The binder in this story covers a patch of strands and loops on a CMP/dCMP-type deaminase domain-containing protein from Candidatus Borkfalkia. The surface mixes aromatic rings, small residues and acidic side chains, and the binder, a 91-residue miniprotein, meets it mainly with its third and fourth helices.

Target: MTYAQMLALARSLLRPKQYSEYFSAGYVAAVLEGANGRYYTGVNIDLACGLGFCAERSAASAMITDGEVRVRRIVCVDSDGSLMTPCGSCREFLFQLSPENARAEFLVGEDPPRTVPLSQFLPYPWQAGREQKDDR

Starting binder: GERLKRELARLVERIREIIRDMSDPVEGAYRLKRAIEEALERVGPEASEELRMVFRKEILKLSMAPSYSDDQLRQIFVQVHRKFRWALAQL

Predicted complex (target, then binder):
């Protein structure tokens, strides 16, 4: 898929709804391209108790189930259809799946497509500090 | 109707202001909770059951503020603002 196709798919997944007193979903959507060339989709999960799941994590869980942990490209959209950057916990999550995910590209602009790699959002991952300790 | 739309628009703006101006996220969470509670009381009879669930769920989540780190609270605030912006857009 092109970035335009990934973005259209992500926007089509938006289905904001409050399902119960404790649960809503579909306010944010993500499309991931795995290194295997397959695409995975997810929406956010929002719980009254706890943080729930970001859309990227939901999509990545399907990718992991398929045996892939490496991400090439990511598109994430808010409920108004605008592009989103990943939250801090999703940045750490993706990096910990594989060090290669430092190069995963996030769509941050349209026409022309503009991307930012995960490494620019998370220049100092938790693992970097741990690896320094292990080297000592 | 128009009263519901006006009250939601006022709430959305108030949420934005609290998030912008807070220095302590736990205190900010309690200010958000109070603003949402007051808005629910003003619009309760006119709001759909689904909308009332949105209010109650966000109030409940914000009541748990001491259980979260500052970064987690900031994520929660973005989610709270998103929910009410969406609710307003449906009116």
């Amino acid at each position: 898929m092109t970035y335009a196709q990934m973005l259209a798919l992500a926007r089509s997944l938006l289905r904001p709804k409050q399902y119960s007193e404790y649960f809503s979903a579909g306010y944010v959507a993500a499309v991931l391209e795995g290194a295997n060339g397959r695409y995975y989709t997810g929406v956010n999960i929002d719980l009254a108790c706890g943080l729930g799941f970001c859309a990227e994590r939901s999509a990545a869980s399907a990718m992991i189930t398929d045996g892939e942990v490496r991400v090439r490209r990511i598109v994430c959209v808010d409920s108004d259809g605008s592009l989103m950057t990943p939250c801090g916990s999703c940045r750490e999550f993706l990096f910990q799946l594989s060090p290669e995910n430092a190069r995963a590209e996030f769509l941050v602009g349209e026409d022309p497509p503009r991307t930012v790699p995960l490494s620019q959002f998370l220049p100092y991952p938790w693992q970097a500090g741990r690896e320094q300790k292990d080297d000592r | 109707g128009e009263r519901l739309k006006r009250e939601l628009a006022r709430l959305v703006e108030r949420i934005r202001e609290i998030i912008r101006d807070m220095s302590d996220p736990v205190e900010g969470a309690y200010r958000l909770k109070r603003a949402i509670e007051e808005a629910l009381e003003r619009v309760g009879p006119e709001a759909s059951e689904e909308l009332r669930m949105v209010f109650r769920k966000e109030i409940l989540k914000l009541s748990m503020a001491p259980s979260y780190s500052d970064d987690q609270l900031r994520q929660i605030f973005v989610q709270v603002h998103r929910k009410f912006r969406w609710a307003l857009a449906q009116l």

Every structure and change in binding here is a computer prediction, not a measurement. Each round edits the working design, the best so far, and is compared with it. Edited positions always belong to the binder.

Round 1. Are M to S at position 53 and K to R at position 57 tolerated? On helix 3, M53 rests against target Q18, S20 and E21. K57 pairs with target D46 and nestles among Q18, E21, Y22, F23, L47 and A48.

Result: No, predicted affinity falls, and no reliable binding pose emerges. Serine may be too short, or arginine's head too broad.

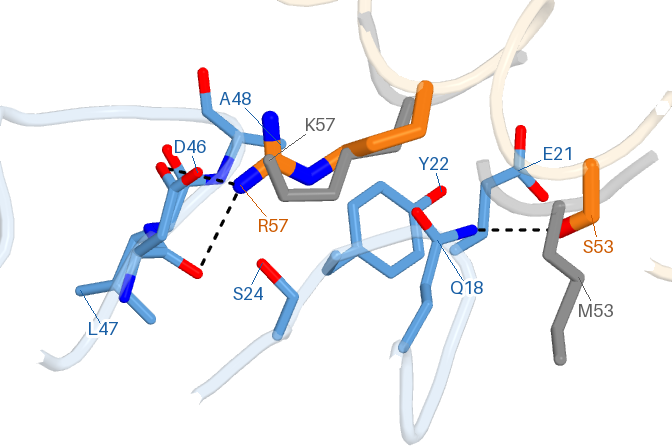
Edits K57R and M53S near target Q18, E21 and D46, with old side chains gray, new ones orange and target residues blue. In every panel, a dashed line is a polar contact in that particular model; the text counts only contacts that most of the models share.

Round 2. How would the binder fare with A to I at position 39, K to E at position 57 and W to Y at position 86? A39, on helix 2, makes no lasting target contact. K57 pairs with target D46, and W86, on helix 4, lies against target P16, Y27 and S79.

Result: Likely better, and all three carry forward. E57 hydrogen-bonds to target Q18 and keeps much of the packing, despite sitting near acidic D46. Y86 holds target P16 and Y27, while I39 stays clear. Credit cannot be divided, but position 57 appears not to need a positive charge.

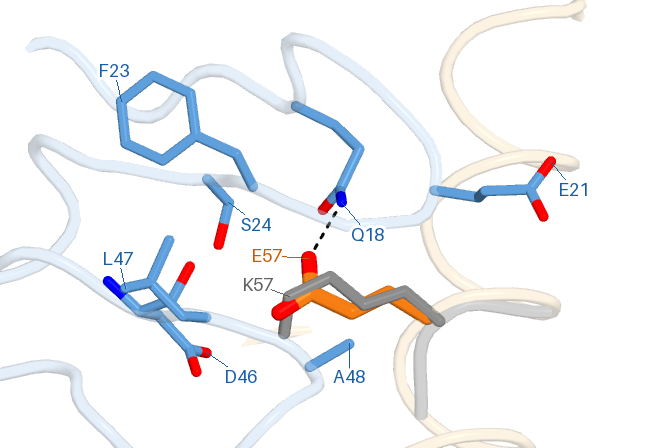
K57E among target Q18, F23 and D46.

Round 3. Would skipping Y to F at position 68 and R to Q at position 82 mean missing a better binder? Y68, in a loop, touches target G50. R82, on helix 4, lies across target Y27 and V28 and forms a salt bridge with D78.

Result: No, predicted binding drops sharply, with no dependable pose. Losing the arginine's charge is a plausible cause, though the missing hydroxyl could contribute.

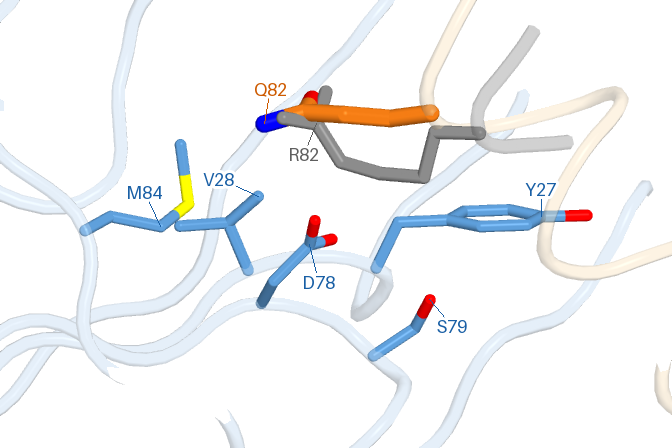
R82Q beside target Y27, V28 and D78.

Round 4. Is K to Y at position 83 with R to Y at position 85 an upgrade or a downgrade? On helix 4, K83 hydrogen-bonds to target Q18 and S24, touches Y27 and pairs with D46. R85 pairs with target D78.

Result: A large predicted downgrade, leaving the pose uncertain. Neutral rings probably cannot replace two salt bridges.

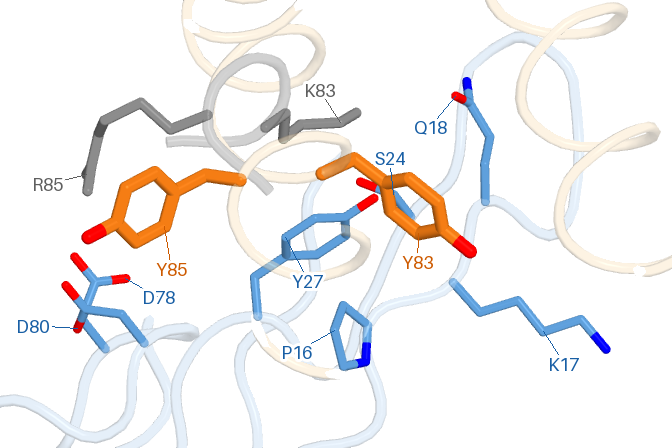
K83Y and R85Y near target S24, Y27 and D78.

Round 5. Do R to Y at position 82 and Y to I at position 86 raise, lower or preserve binding? Both original residues lean on target Y27, with R82 also reaching D78 and Y86 reaching P16.

Result: They greatly lower predicted binding, and the complex cannot be modelled with confidence. Removing a charge and reshaping the cover over target Y27 may both hurt.

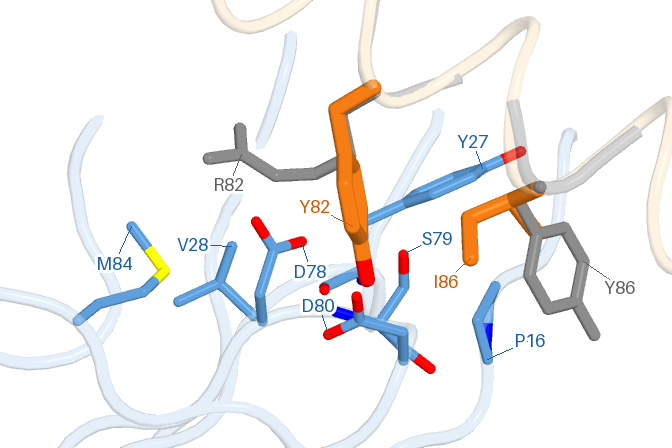
R82Y and Y86I, laid onto the earlier pose, near target P16, Y27 and D78.

Round 6. Can the binder tolerate Q to V at position 75, R to L at position 82 and K to R at position 83? Q75, on helix 4, grazes target C87 and S89, while R82 and K83 pair with target D78 and D46, respectively.

Result: No, predicted affinity plunges and no convincing pose appears. Leucine cannot form a salt bridge, and arginine may fit lysine's niche poorly.

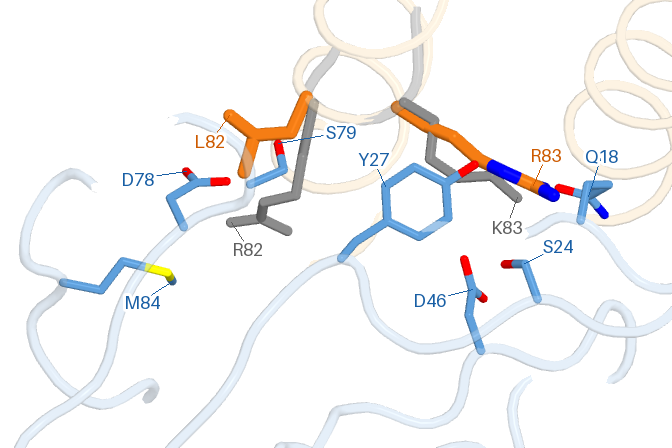
R82L and K83R, laid onto the earlier pose, near target Y27, D46 and D78.

Round 7. How would Y to H at position 68 with R to L at position 82 compare? Y68 rests on target G50, and R82 spans target Y27, V28 and D78.

Result: Likely worse. H68 only brushes target C49 and G50. L82 still meets target Y27 and D78 but loses V28 and the salt bridge, suggesting that nonpolar contact alone is not enough.

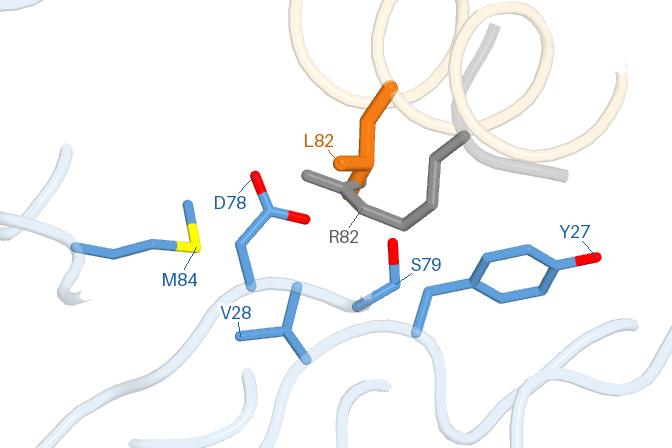
R82L beside target Y27, V28 and D78.

Round 8. Would passing over E to Q at position 50 and K to E at position 83 cost us a better binder? E50, on helix 3, hydrogen-bonds to the backbone of target Q18. K83 bonds to target Q18, S24 and D46.

Result: No, predicted binding is far weaker, without a trustworthy pose. The charge reversal beside target D46 is the likelier culprit.

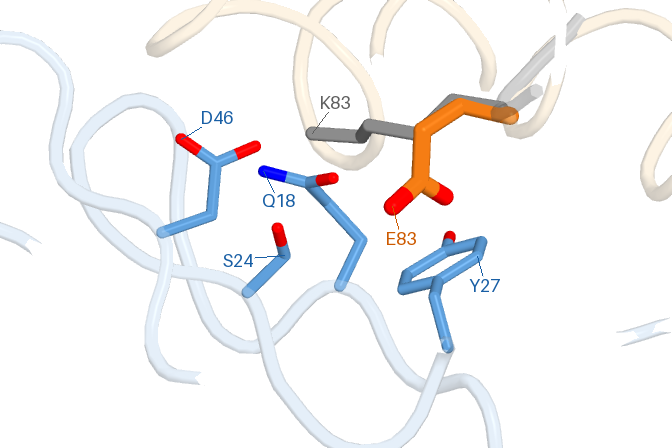
K83E, laid onto the earlier pose, near target Q18, S24 and D46.

Round 9. Is I to A at position 18 with E to M at position 57 a step up or down? Binder I18, on helix 1, has no steady target contact. E57 hydrogen-bonds to target Q18 and sits near D46.

Result: A predicted step up, and both edits join the working design. M57 gives up the hydrogen bond but fits against target E21, Y22, F23, D46, L47 and A48. A flexible, neutral chain plausibly suits this partly nonpolar pocket and avoids charge repulsion, though A18 could help indirectly.

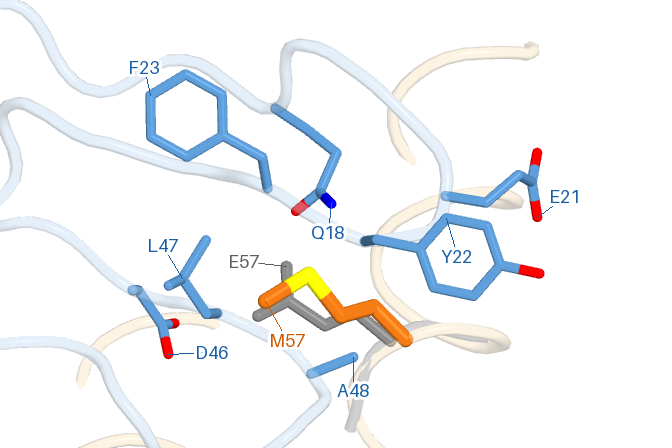
E57M among target Y22, F23, D46 and L47.

Round 10. What happens to binding with F to L at position 55, M to F at position 57 and R to Y at position 74? Only M57 steadily touches the target, in the pocket by Y22 and F23.

Result: Predicted binding falls. F57 keeps the same neighbors and adds target Q18, while L55 and Y74 stay off the interface. The contacts do not explain the loss.

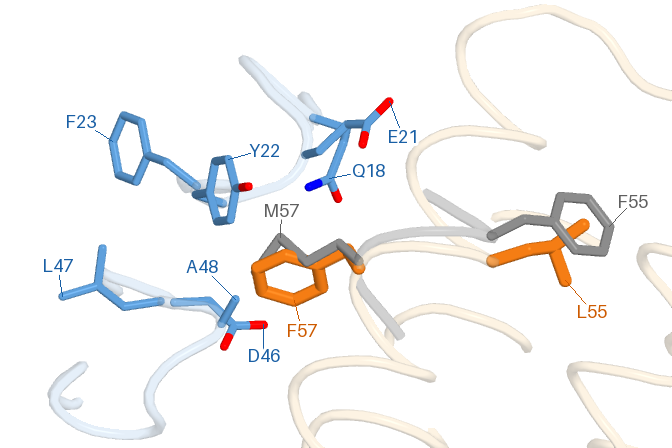
M57F and F55L, with target Y22, F23 and L47.

Round 11. Are R to K at position 56 and Q to I at position 75 tolerated? R56, on helix 3, pairs with target E21, and Q75 skims target C87.

Result: Yes, predicted affinity is about unchanged, and the working design stays as it is. K56 keeps the salt bridge and I75 grazes target S89, so the interface probably changes little.

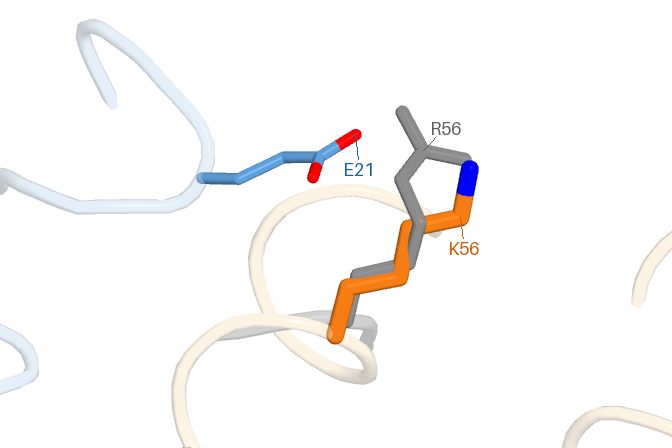
R56K beside target E21.

Round 12. How would the binder do with Y to R at position 68, Q to E at position 75 and R to D at position 82? The originals touch target G50, brush C87 and pair with D78, respectively.

Result: Likely much worse. R68 hydrogen-bonds to the backbone of target C49, and E75 to S89, but D82 loses hold of the target. The new bonds apparently cannot offset a short acid facing target D78.

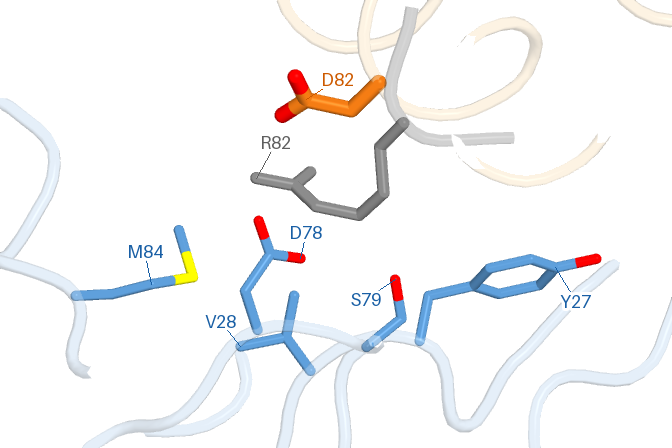
R82D near target Y27, V28 and D78.

Round 13. Would omitting R to H at position 56 and V to A at position 80 mean missing a better binder? R56 pairs with target E21, while V80, on helix 4, makes no steady target contact.

Result: Yes, predicted binding improves, and both carry forward. H56 rests on target E21 without a salt bridge, and A80 stays clear. Binder M53 now reaches target Y19, and binder Q79 reaches D46, so the helices may settle more snugly. Neither edit can claim sole credit.

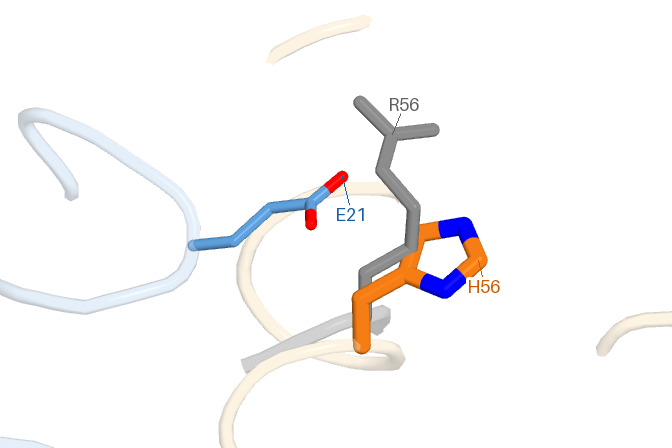
R56H beside target E21.

Round 14. Do K to L at position 61, Q to E at position 79 and K to F at position 83 make an upgrade or a downgrade? All three originals engage target D46, the lysines through salt bridges and Q79 through a hydrogen bond.

Result: A steep predicted downgrade, with no credible pose. Target D46 loses two positive partners and gains an acidic neighbor, which probably explains it.

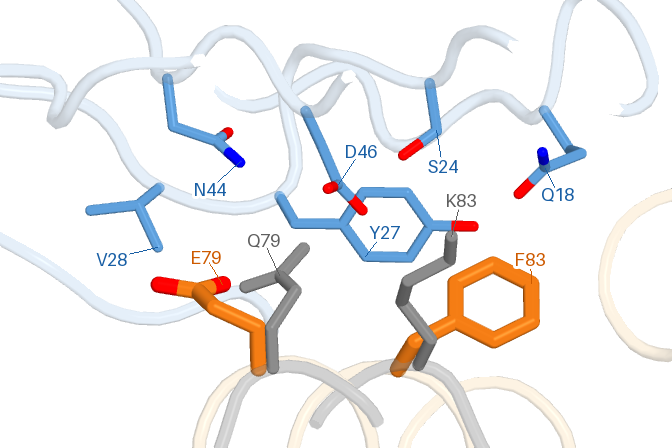
K83F and Q79E, laid onto the earlier pose, near target S24, Y27 and D46.

Round 15. Do E to S at position 50 and M to Y at position 53 raise, lower or preserve binding? E50 bonds to the backbone of target Q18, and M53 lies along target Q18 through E21.

Result: They lower predicted binding. Y53 keeps methionine's neighbors, but S50 scarcely reaches target Q18, and binder H56 slips off E21. The lost hydrogen bond or the bulkier ring could be responsible.

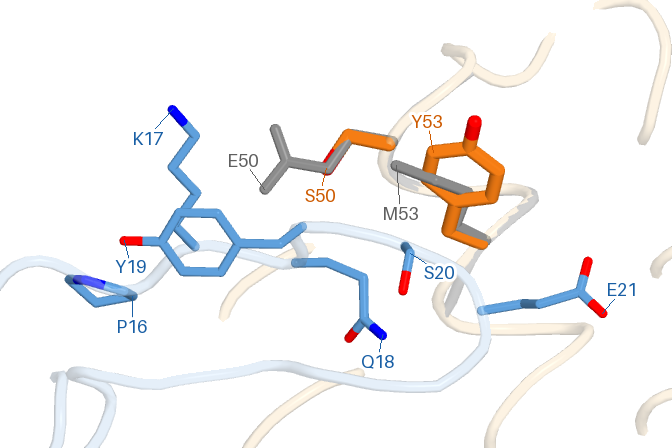
M53Y and E50S along target Q18, Y19, S20 and E21.

Round 16. Does affinity hold with M to G at position 53 and M to I at position 57? These methionines cover the target from Q18 to F23 and from D46 to A48.

Result: No, predicted affinity collapses and the pose is unresolved. Glycine removes packing and can weaken a helix, while branched isoleucine may lack methionine's reach.

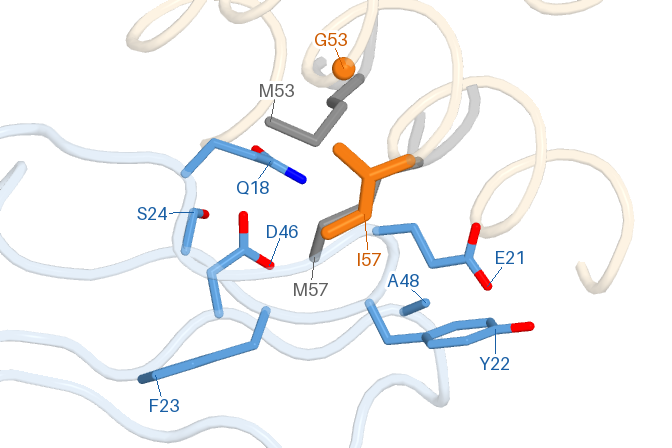
M57I and M53G near target Q18, Y22 and F23.

Round 17. How would E to I at position 50, Y to A at position 68 and K to E at position 83 fare? E50 bonds to target Q18, Y68 skims target A48 to G50, and K83 pairs with target D46.

Result: Likely far worse, with no reliable pose. As in round 8, an acid facing target D46 is a suspect, though position 50 changes both times too.

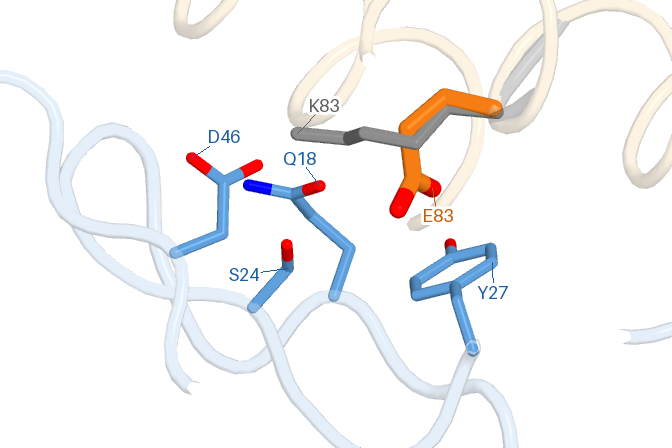
K83E, laid onto the earlier pose, by target Q18, Y27 and D46.

Round 18. Would leaving out E to N at position 58 and R to P at position 82 forfeit a better binder? E58, on helix 3, sits near the like-charged target D46, and R82 pairs with target D78.

Result: No, predicted binding declines steeply and no firm pose is found. Proline removes the salt bridge and probably distorts helix 4, masking any relief from neutralizing position 58.

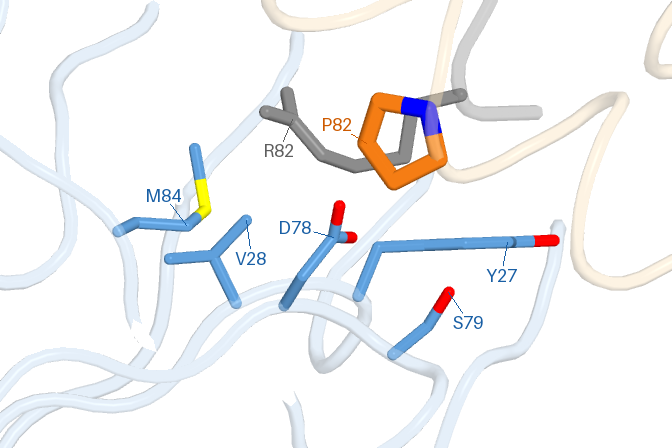
R82P near target Y27, V28 and D78.

The best design is the one from round 13, predicted to bind far better than the start, with a confidently modelled interface. It carries A18, I39, H56, M57, A80 and Y86.

Final binder: GERLKRELARLVERIREAIRDMSDPVEGAYRLKRAIEEILERVGPEASEELRMVFHMEILKLSMAPSYSDDQLRQIFVQAHRKFRYALAQL

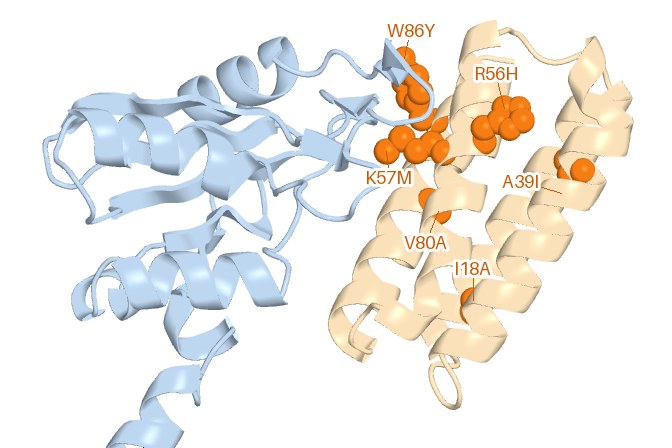
The final complex, with the target pale blue, the binder pale orange and side chains that differ from the start as orange spheres.

So what does this target want? The predictions favor positive and polar partners for its acids: binder K61, Q79 and K83 around target D46, R82 at D78, and R85 at D78 or, in the final model, D80. Every variant replacing R82 or K83 fares worse, though always alongside other edits.

They also favor flexible, nonpolar packing from helix 3, with M53 along target Q18 to E21 and M57 in the pocket by Y22, F23 and L47. At the edges, binder E50 bonds to the backbone of target Q18, and Y86 covers P16 and Y27. Positions 56 and 75 look more forgiving. The changes to avoid, on these predictions, are acids or neutral replacements at 82 and 83, very small residues at 53, and proline or glycine in the binding helices.